Scientist: The target is a DUF2383 domain-containing protein from Paracoccaceae, and the site is a mostly helical surface, met by a 93-residue minibinder.

Target: MPLRRALVALLIEFETSLEEMENMQARSPTPLLYSVLVRRRRAAMTLRSRLSRKDRPRRRSQFSGPSGVQHLLAREAELLRLFDVALAESRVEPELAPLLRSLRAEVEQARITLRQISA

Starting binder: MSPIEQLERYLEQLRNLKAPQLARLVVRLLAAFREESGLSPEELAAALKRFLRRRGMSREDYRALRRFVRQEPELARDLFRAVDEVYRESRAA

Structure prediction before any mutation:
Amino acid sequence: MPLRRALVALLIEFETSLEEMENMQARSPTPLLYSVLVRRRRAAMTLRSRLSRKDRPRRRSQFSGPSGVQHLLAREAELLRLFDVALAESRVEPELAPLLRSLRAEVEQARITLRQISA
Amino acid sequence: MSPIEQLERYLEQLRNLKAPQLARLVVRLLAAFREESGLSPEELAAALKRFLRRRGMSREDYRALRRFVRQEPELARDLFRAVDEVYRESRAA
Repeated sequence: MPLRRALVALLIEFETSLEEMENMQARSPTPLLYSVLVRRRRAAMTLRSRLSRKDRPRRRSQFSGPSGVQHLLAREAELLRLFDVALAESRVEPELAPLLRSLRAEVEQARITLRQISA
Repeated sequence: MSPIEQLERYLEQLRNLKAPQLARLVVRLLAAFREESGLSPEELAAALKRFLRRRGMSREDYRALRRFVRQEPELARDLFRAVDEVYRESRAA
């Protein structure tokens, strides 16, 4: 199932990004990352609620590359790519596309904010 | 530390941002505190007014704040009123 596989990959990356944001905010609390984090928590709950429990395998999340905000920005770019793959596959379930577009828009807004932290 | 004190501390960290960034991030921060701490729209509006009075608010800040407040419909009435109130005060001197 290409759509199901795309959504599972998206959820894994989404929750990995959330965990990394949580860890960064805990070490160095900032208003900018806090505002991203709160929205990301809600978005993750929304995406998870649209997937059945059987579609949510939790595998170990692998980390490599730089740390800090640049790493978060790299994950946001990967999330946008995964959203685009899921949207391309969503024609089989057209009611899912508005949700995916909305969540993708939240990731774009997070990227804008994270770039301000890195500037 | 109380949620309102934490909000005030975070707002102070944003004070030097330019108008479009300031407005966007302040409104998103207020929405985040509404969601996570349960502060009322009235409490959020009061914190916003105190911040804007301390920082000052240009015409560019005012226009940007009104634009971004529309994106938070649950808070919009209280935040519009707060922003308009402070702006009127700054012009009435």

Colleague: Binder helix 1 lies against the target near P31, while helix 2 runs past target Y34, R39 and T113. All structures and outcomes here come from computational prediction, not from measurement.

Scientist: What does L14F+F33L do, in helices 1 and 2?

Colleague: Computed binding goes down sharply. Binder L14 touches target P31 and L32, and binder F33 meets target Y34. The variant has no reliable placement, so its contacts cannot show which substitution is responsible.

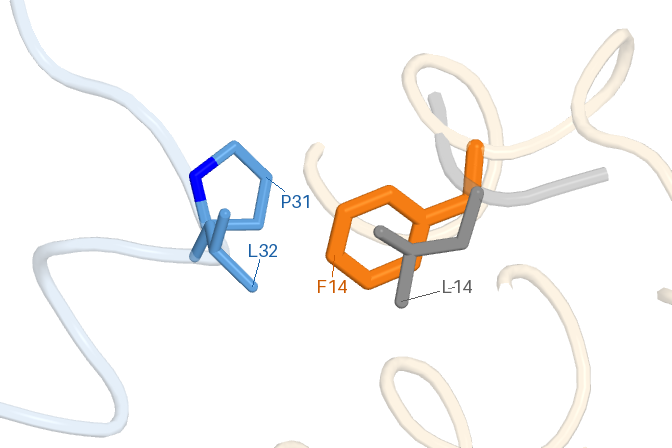
L14F near target P31 and L32, with the old side chain gray, the new one orange and target residues blue. In every panel, a dashed line is a polar contact in that particular model; some don't hold up in repeat predictions, and the text doesn't count them.

Scientist: And R28Y, in helix 2?

Colleague: Computed binding goes up, making this the best design so far. The arginine sits close to target R39, positive against positive. Tyrosine rests against target S35, R39 and T113, with a backbone hydrogen bond to R39. Replacing repulsion with ring contact probably outweighs the contacts lost at binder L14, Q21 and R24.

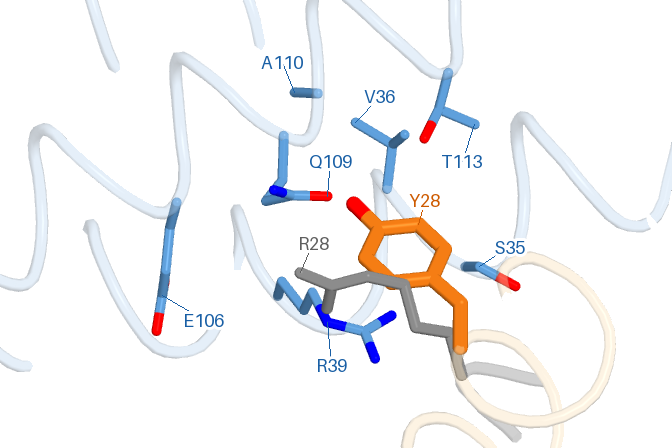
R28Y among target S35, R39 and T113.

Scientist: Keeping R28Y, what about A32H+E35D, further along that helix?

Colleague: It sends computed binding far down. Binder A32 nestles against target Y34, S35 and V38, and binder E35 forms a salt bridge with target R42. No dependable complex emerges; histidine may be too bulky, or aspartate too short.

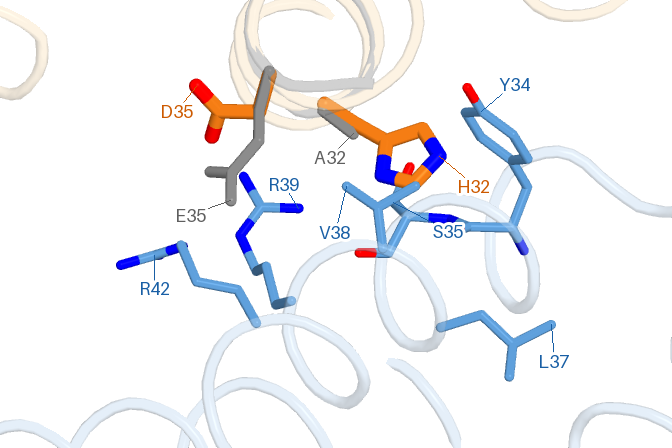
A32H+E35D laid onto the earlier design's pose, near target Y34, V38 and R42.

Scientist: How does Y10H+L14E fare in helix 1?

Colleague: Computed binding drops steeply. Binder Y10 hydrogen-bonds to target Q25 and covers T30, P31 and Y34, with binder L14 also against P31. The new arrangement is uncertain, but a smaller polar ring and a charge plausibly suit this largely nonpolar patch poorly.

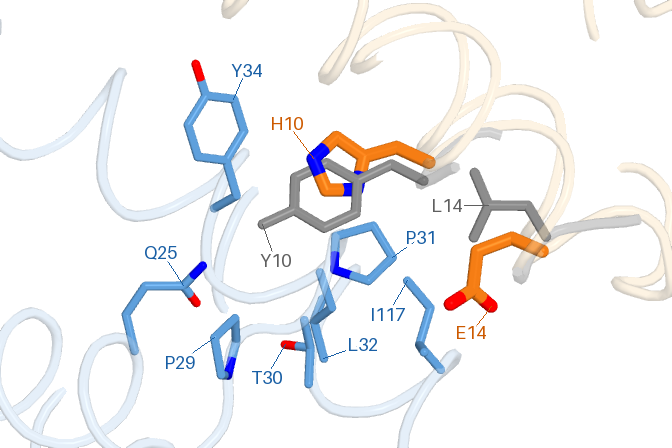
Y10H+L14E beside target Q25, P31 and Y34.

Scientist: What about L25I+Y28F in helix 2?

Colleague: Computed binding goes a long way down, leaving no trustworthy pose. Binder L25 touches target L32, and isoleucine branches nearer the backbone, while phenylalanine removes the hydroxyl of binder Y28. Either change could matter.

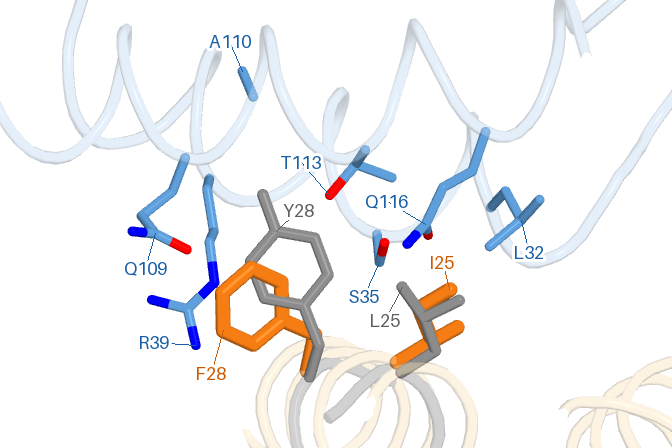
L25I+Y28F near target L32, R39 and T113.

Scientist: And Y28E alone?

Colleague: Down goes computed binding, by a wide margin. Glutamate might be expected to pair with target R39, but instead hydrogen-bonds to target T113. Losing the ring's contacts apparently costs more than binder L14, Q21 and R24 gain.

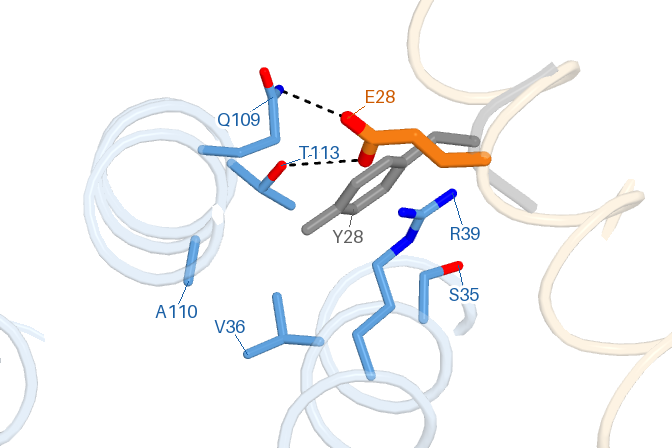
Y28E among target S35, R39 and T113.

Scientist: What happens next door with L29Y?

Colleague: Computed binding falls heavily. Binder L29 sits against target P31, and the variant cannot be placed with confidence. That spot may lack room for a large ring with a polar tip.

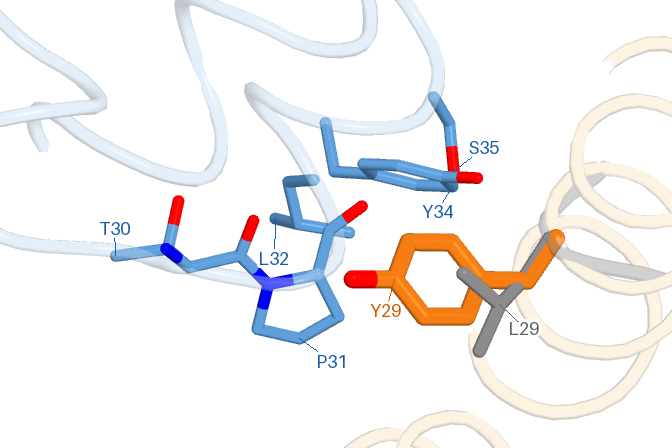
L29Y laid onto the earlier design's pose, near target P31 and Y34.

Scientist: And Y28L+F33I, both in helix 2?

Colleague: Computed binding is far lower. Binder I33 still meets target Y34, but binder L28 only grazes target S35 and T113. Despite added contacts at binder Q21 and R24, losing the tyrosine's coverage may hurt, though the pair doesn't isolate it.

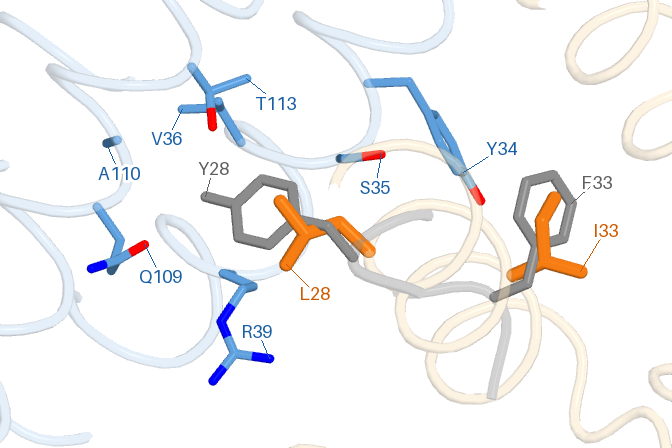
Y28L+F33I near target Y34, S35 and T113.

Scientist: What does R24Q do, earlier in that helix?

Colleague: It takes computed binding down sharply. Binder R24 hydrogen-bonds to target T113, whereas glutamine merely brushes target Q109, I112 and Q116. The shorter side chain probably lacks the reach, and a new contact between binder Y28 and target Q109 doesn't compensate.

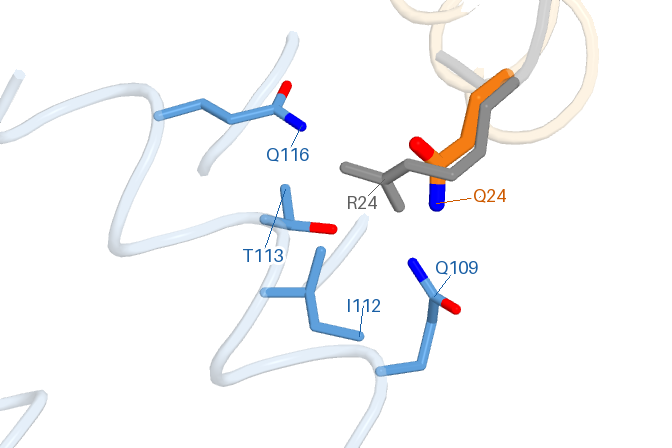
R24Q beside target Q109, I112, T113 and Q116.

Scientist: How about the helix 2 neighbours, A31E+A32I?

Colleague: Computed binding plunges, and the pose is unresolved. Binder A31 hardly reaches target R39, but binder A32 lies close against target Y34, S35 and V38. Crowding by isoleucine is plausible, though the glutamate may contribute.

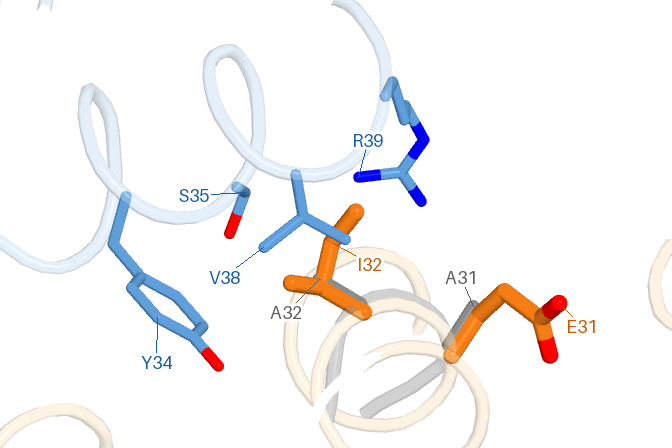
A31E+A32I laid onto the earlier design's pose, near target S35, V38 and R39.

Scientist: And Y28N+Y62R, which includes helix 4?

Colleague: Computed binding goes far down. Binder position 62 has no stable target contact either way. Asparagine hydrogen-bonds to target R39, and binder E72 gains a salt bridge there, but these polar links seemingly cannot replace the ring. An indirect effect of Y62R remains possible.

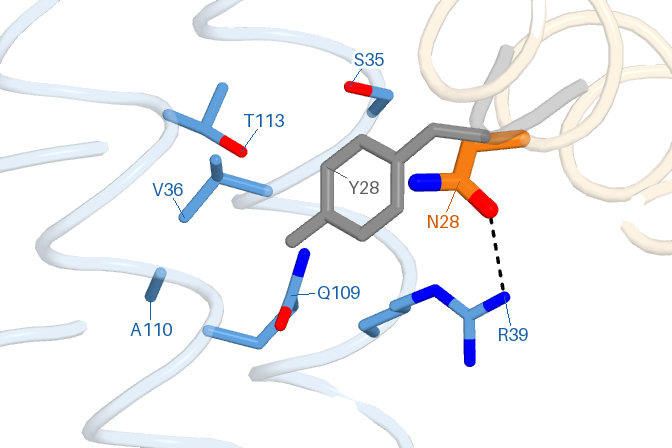
Y28N among target S35, R39 and T113.

Scientist: What about Y10F in helix 1?

Colleague: Computed binding holds about level, so Y10 stays. Phenylalanine loses the hydrogen bond to target Q25, keeps target T30, P31 and Y34, and adds P29. The ring appears to matter more than its hydroxyl.

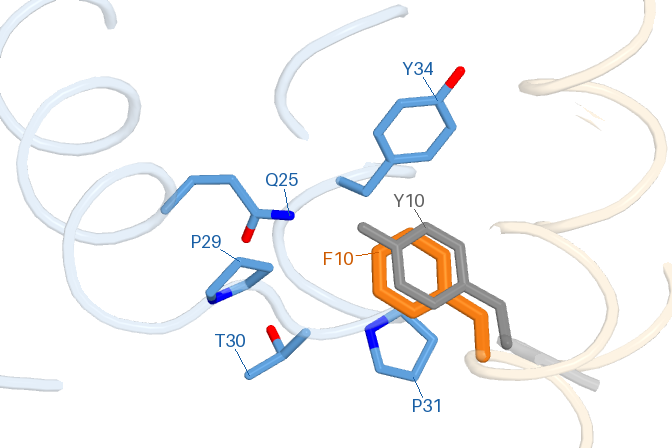
Y10F beside target Q25, P29, P31 and Y34.

Scientist: And E35F+E36I, late in helix 2?

Colleague: There is a large fall in computed binding. The glutamates flank target V38 and form salt bridges with target R42 and R41, respectively. No convincing pose remains; nonpolar replacements probably match this charged edge poorly.

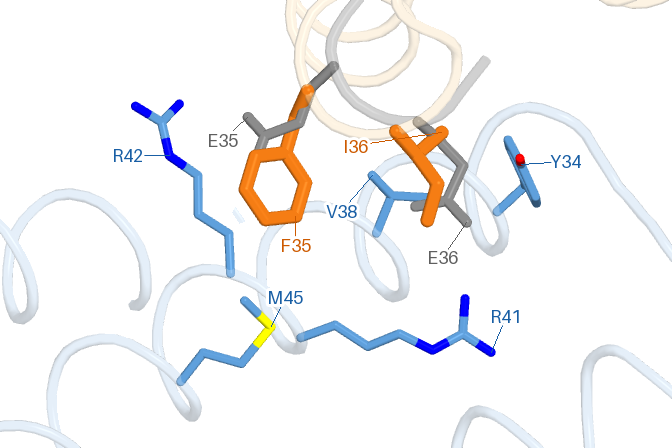
E35F+E36I near target V38, R41 and R42.

Scientist: What comes of Y28S+L29N, mid-helix?

Colleague: Computed binding goes down steeply, with the placement in doubt. Small polar side chains presumably give up both the ring's coverage of target S35, R39 and T113 and the leucine's fit against target P31.

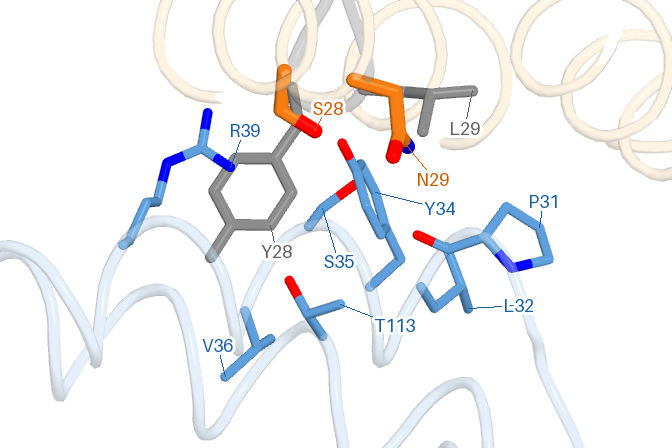
Y28S+L29N laid onto the earlier design's pose, near target P31, S35 and R39.

Scientist: And L14A+R24F, across helices 1 and 2?

Colleague: Computed binding ends up much lower. The new contacts are unclear, but alanine offers less surface to target P31, and phenylalanine cannot supply arginine's hydrogen bond to target T113. Either could be the cause.

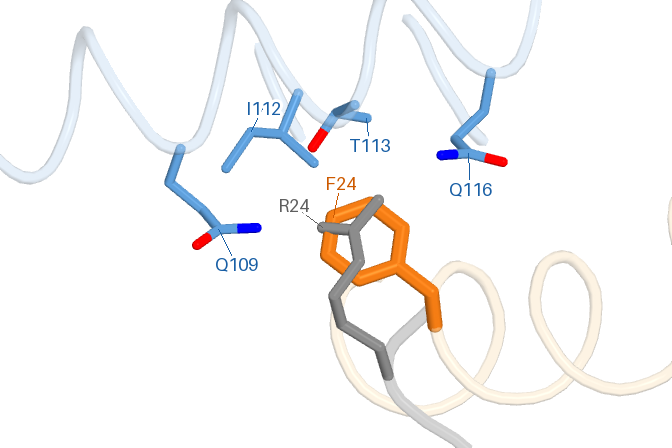
R24F beside target Q109, I112, T113 and Q116.

Scientist: How about L17F+E36D, in a loop and helix 2?

Colleague: Computed binding goes up, and this becomes the best design so far. Binder L17 has no lasting target contact, while phenylalanine reaches target Q116. Aspartate trades the salt bridge with target R41 for a hydrogen bond to target Y34, still touching Y34 and V38. The gain could come from either end.

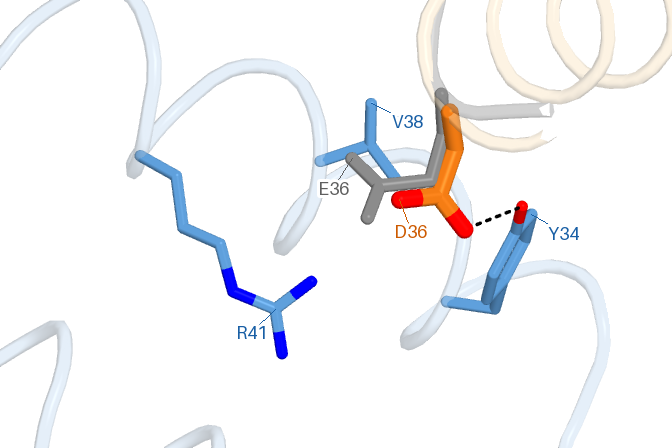
E36D near target Y34, V38 and R41.

Scientist: With those kept, what does Q21I+D36N do in helix 2?

Colleague: It drives computed binding far down, without a credible pose. Binder Q21 only skims target Q116, and binder D36 hydrogen-bonds to target Y34. Asparagine can hydrogen-bond too, so contacts don't settle this, though losing negative charge near the target's arginines might matter.

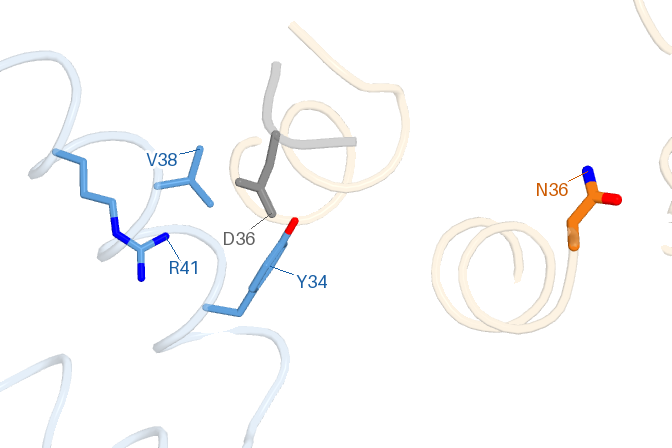
D36N laid onto the earlier design's pose, near target Y34, V38 and R41.

Scientist: And F17M+L25F, in the loop and helix 2?

Colleague: Computed binding goes up, so both are kept. Methionine maintains the contact with target Q116. Where binder L25 touches only target L32, phenylalanine spans L32, T113 and Q116, although binder R24 loses its hydrogen bond to T113. The broader coverage may help, but neither substitution is isolated.

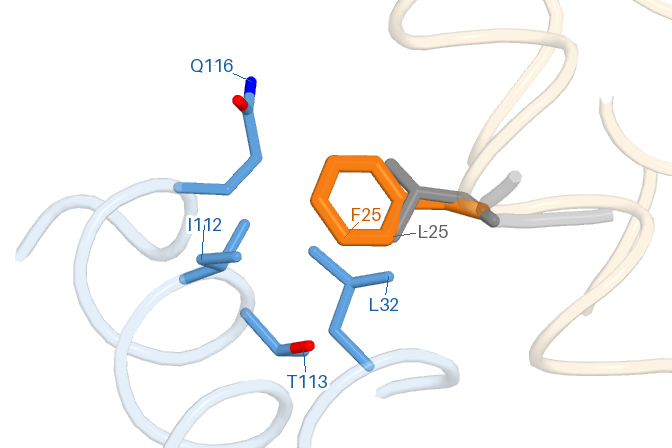
L25F among target L32, T113 and Q116.

Scientist: Which design is best overall?

Colleague: The one carrying L17M+L25F+R28Y+E36D, whose computed binding is far above the starting design's.

Final binder: MSPIEQLERYLEQLRNMKAPQLARFVVYLLAAFREDSGLSPEELAAALKRFLRRRGMSREDYRALRRFVRQEPELARDLFRAVDEVYRESRAA

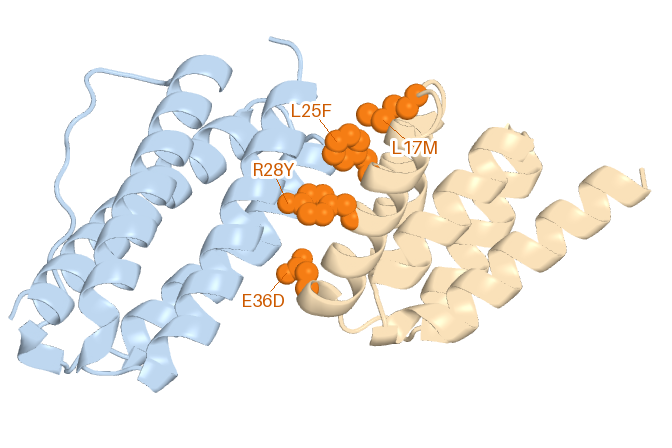
The final complex, with the target pale blue, the binder pale orange and side chains that differ from the start as orange spheres.

Scientist: So what does this target want from a binder?

Colleague: The predictions favor an aromatic and nonpolar centre. Binder Y28, against target S35, R39 and T113, has the clearest support. Around target P31, L32 and Y34, they favor tyrosine or phenylalanine at binder position 10, with L14, L29 and F33 retained. Binder M17 and F25 together extend coverage to target Q116.

At the edges, they favor arginine over glutamine at binder position 24, and acidic E35 and D36 facing target R42 and Y34. They argue against charged or small residues at binder position 28, tyrosine at 29, bulk at 32, and nonpolar residues at 35 and 36, though lessons from paired substitutions are less certain.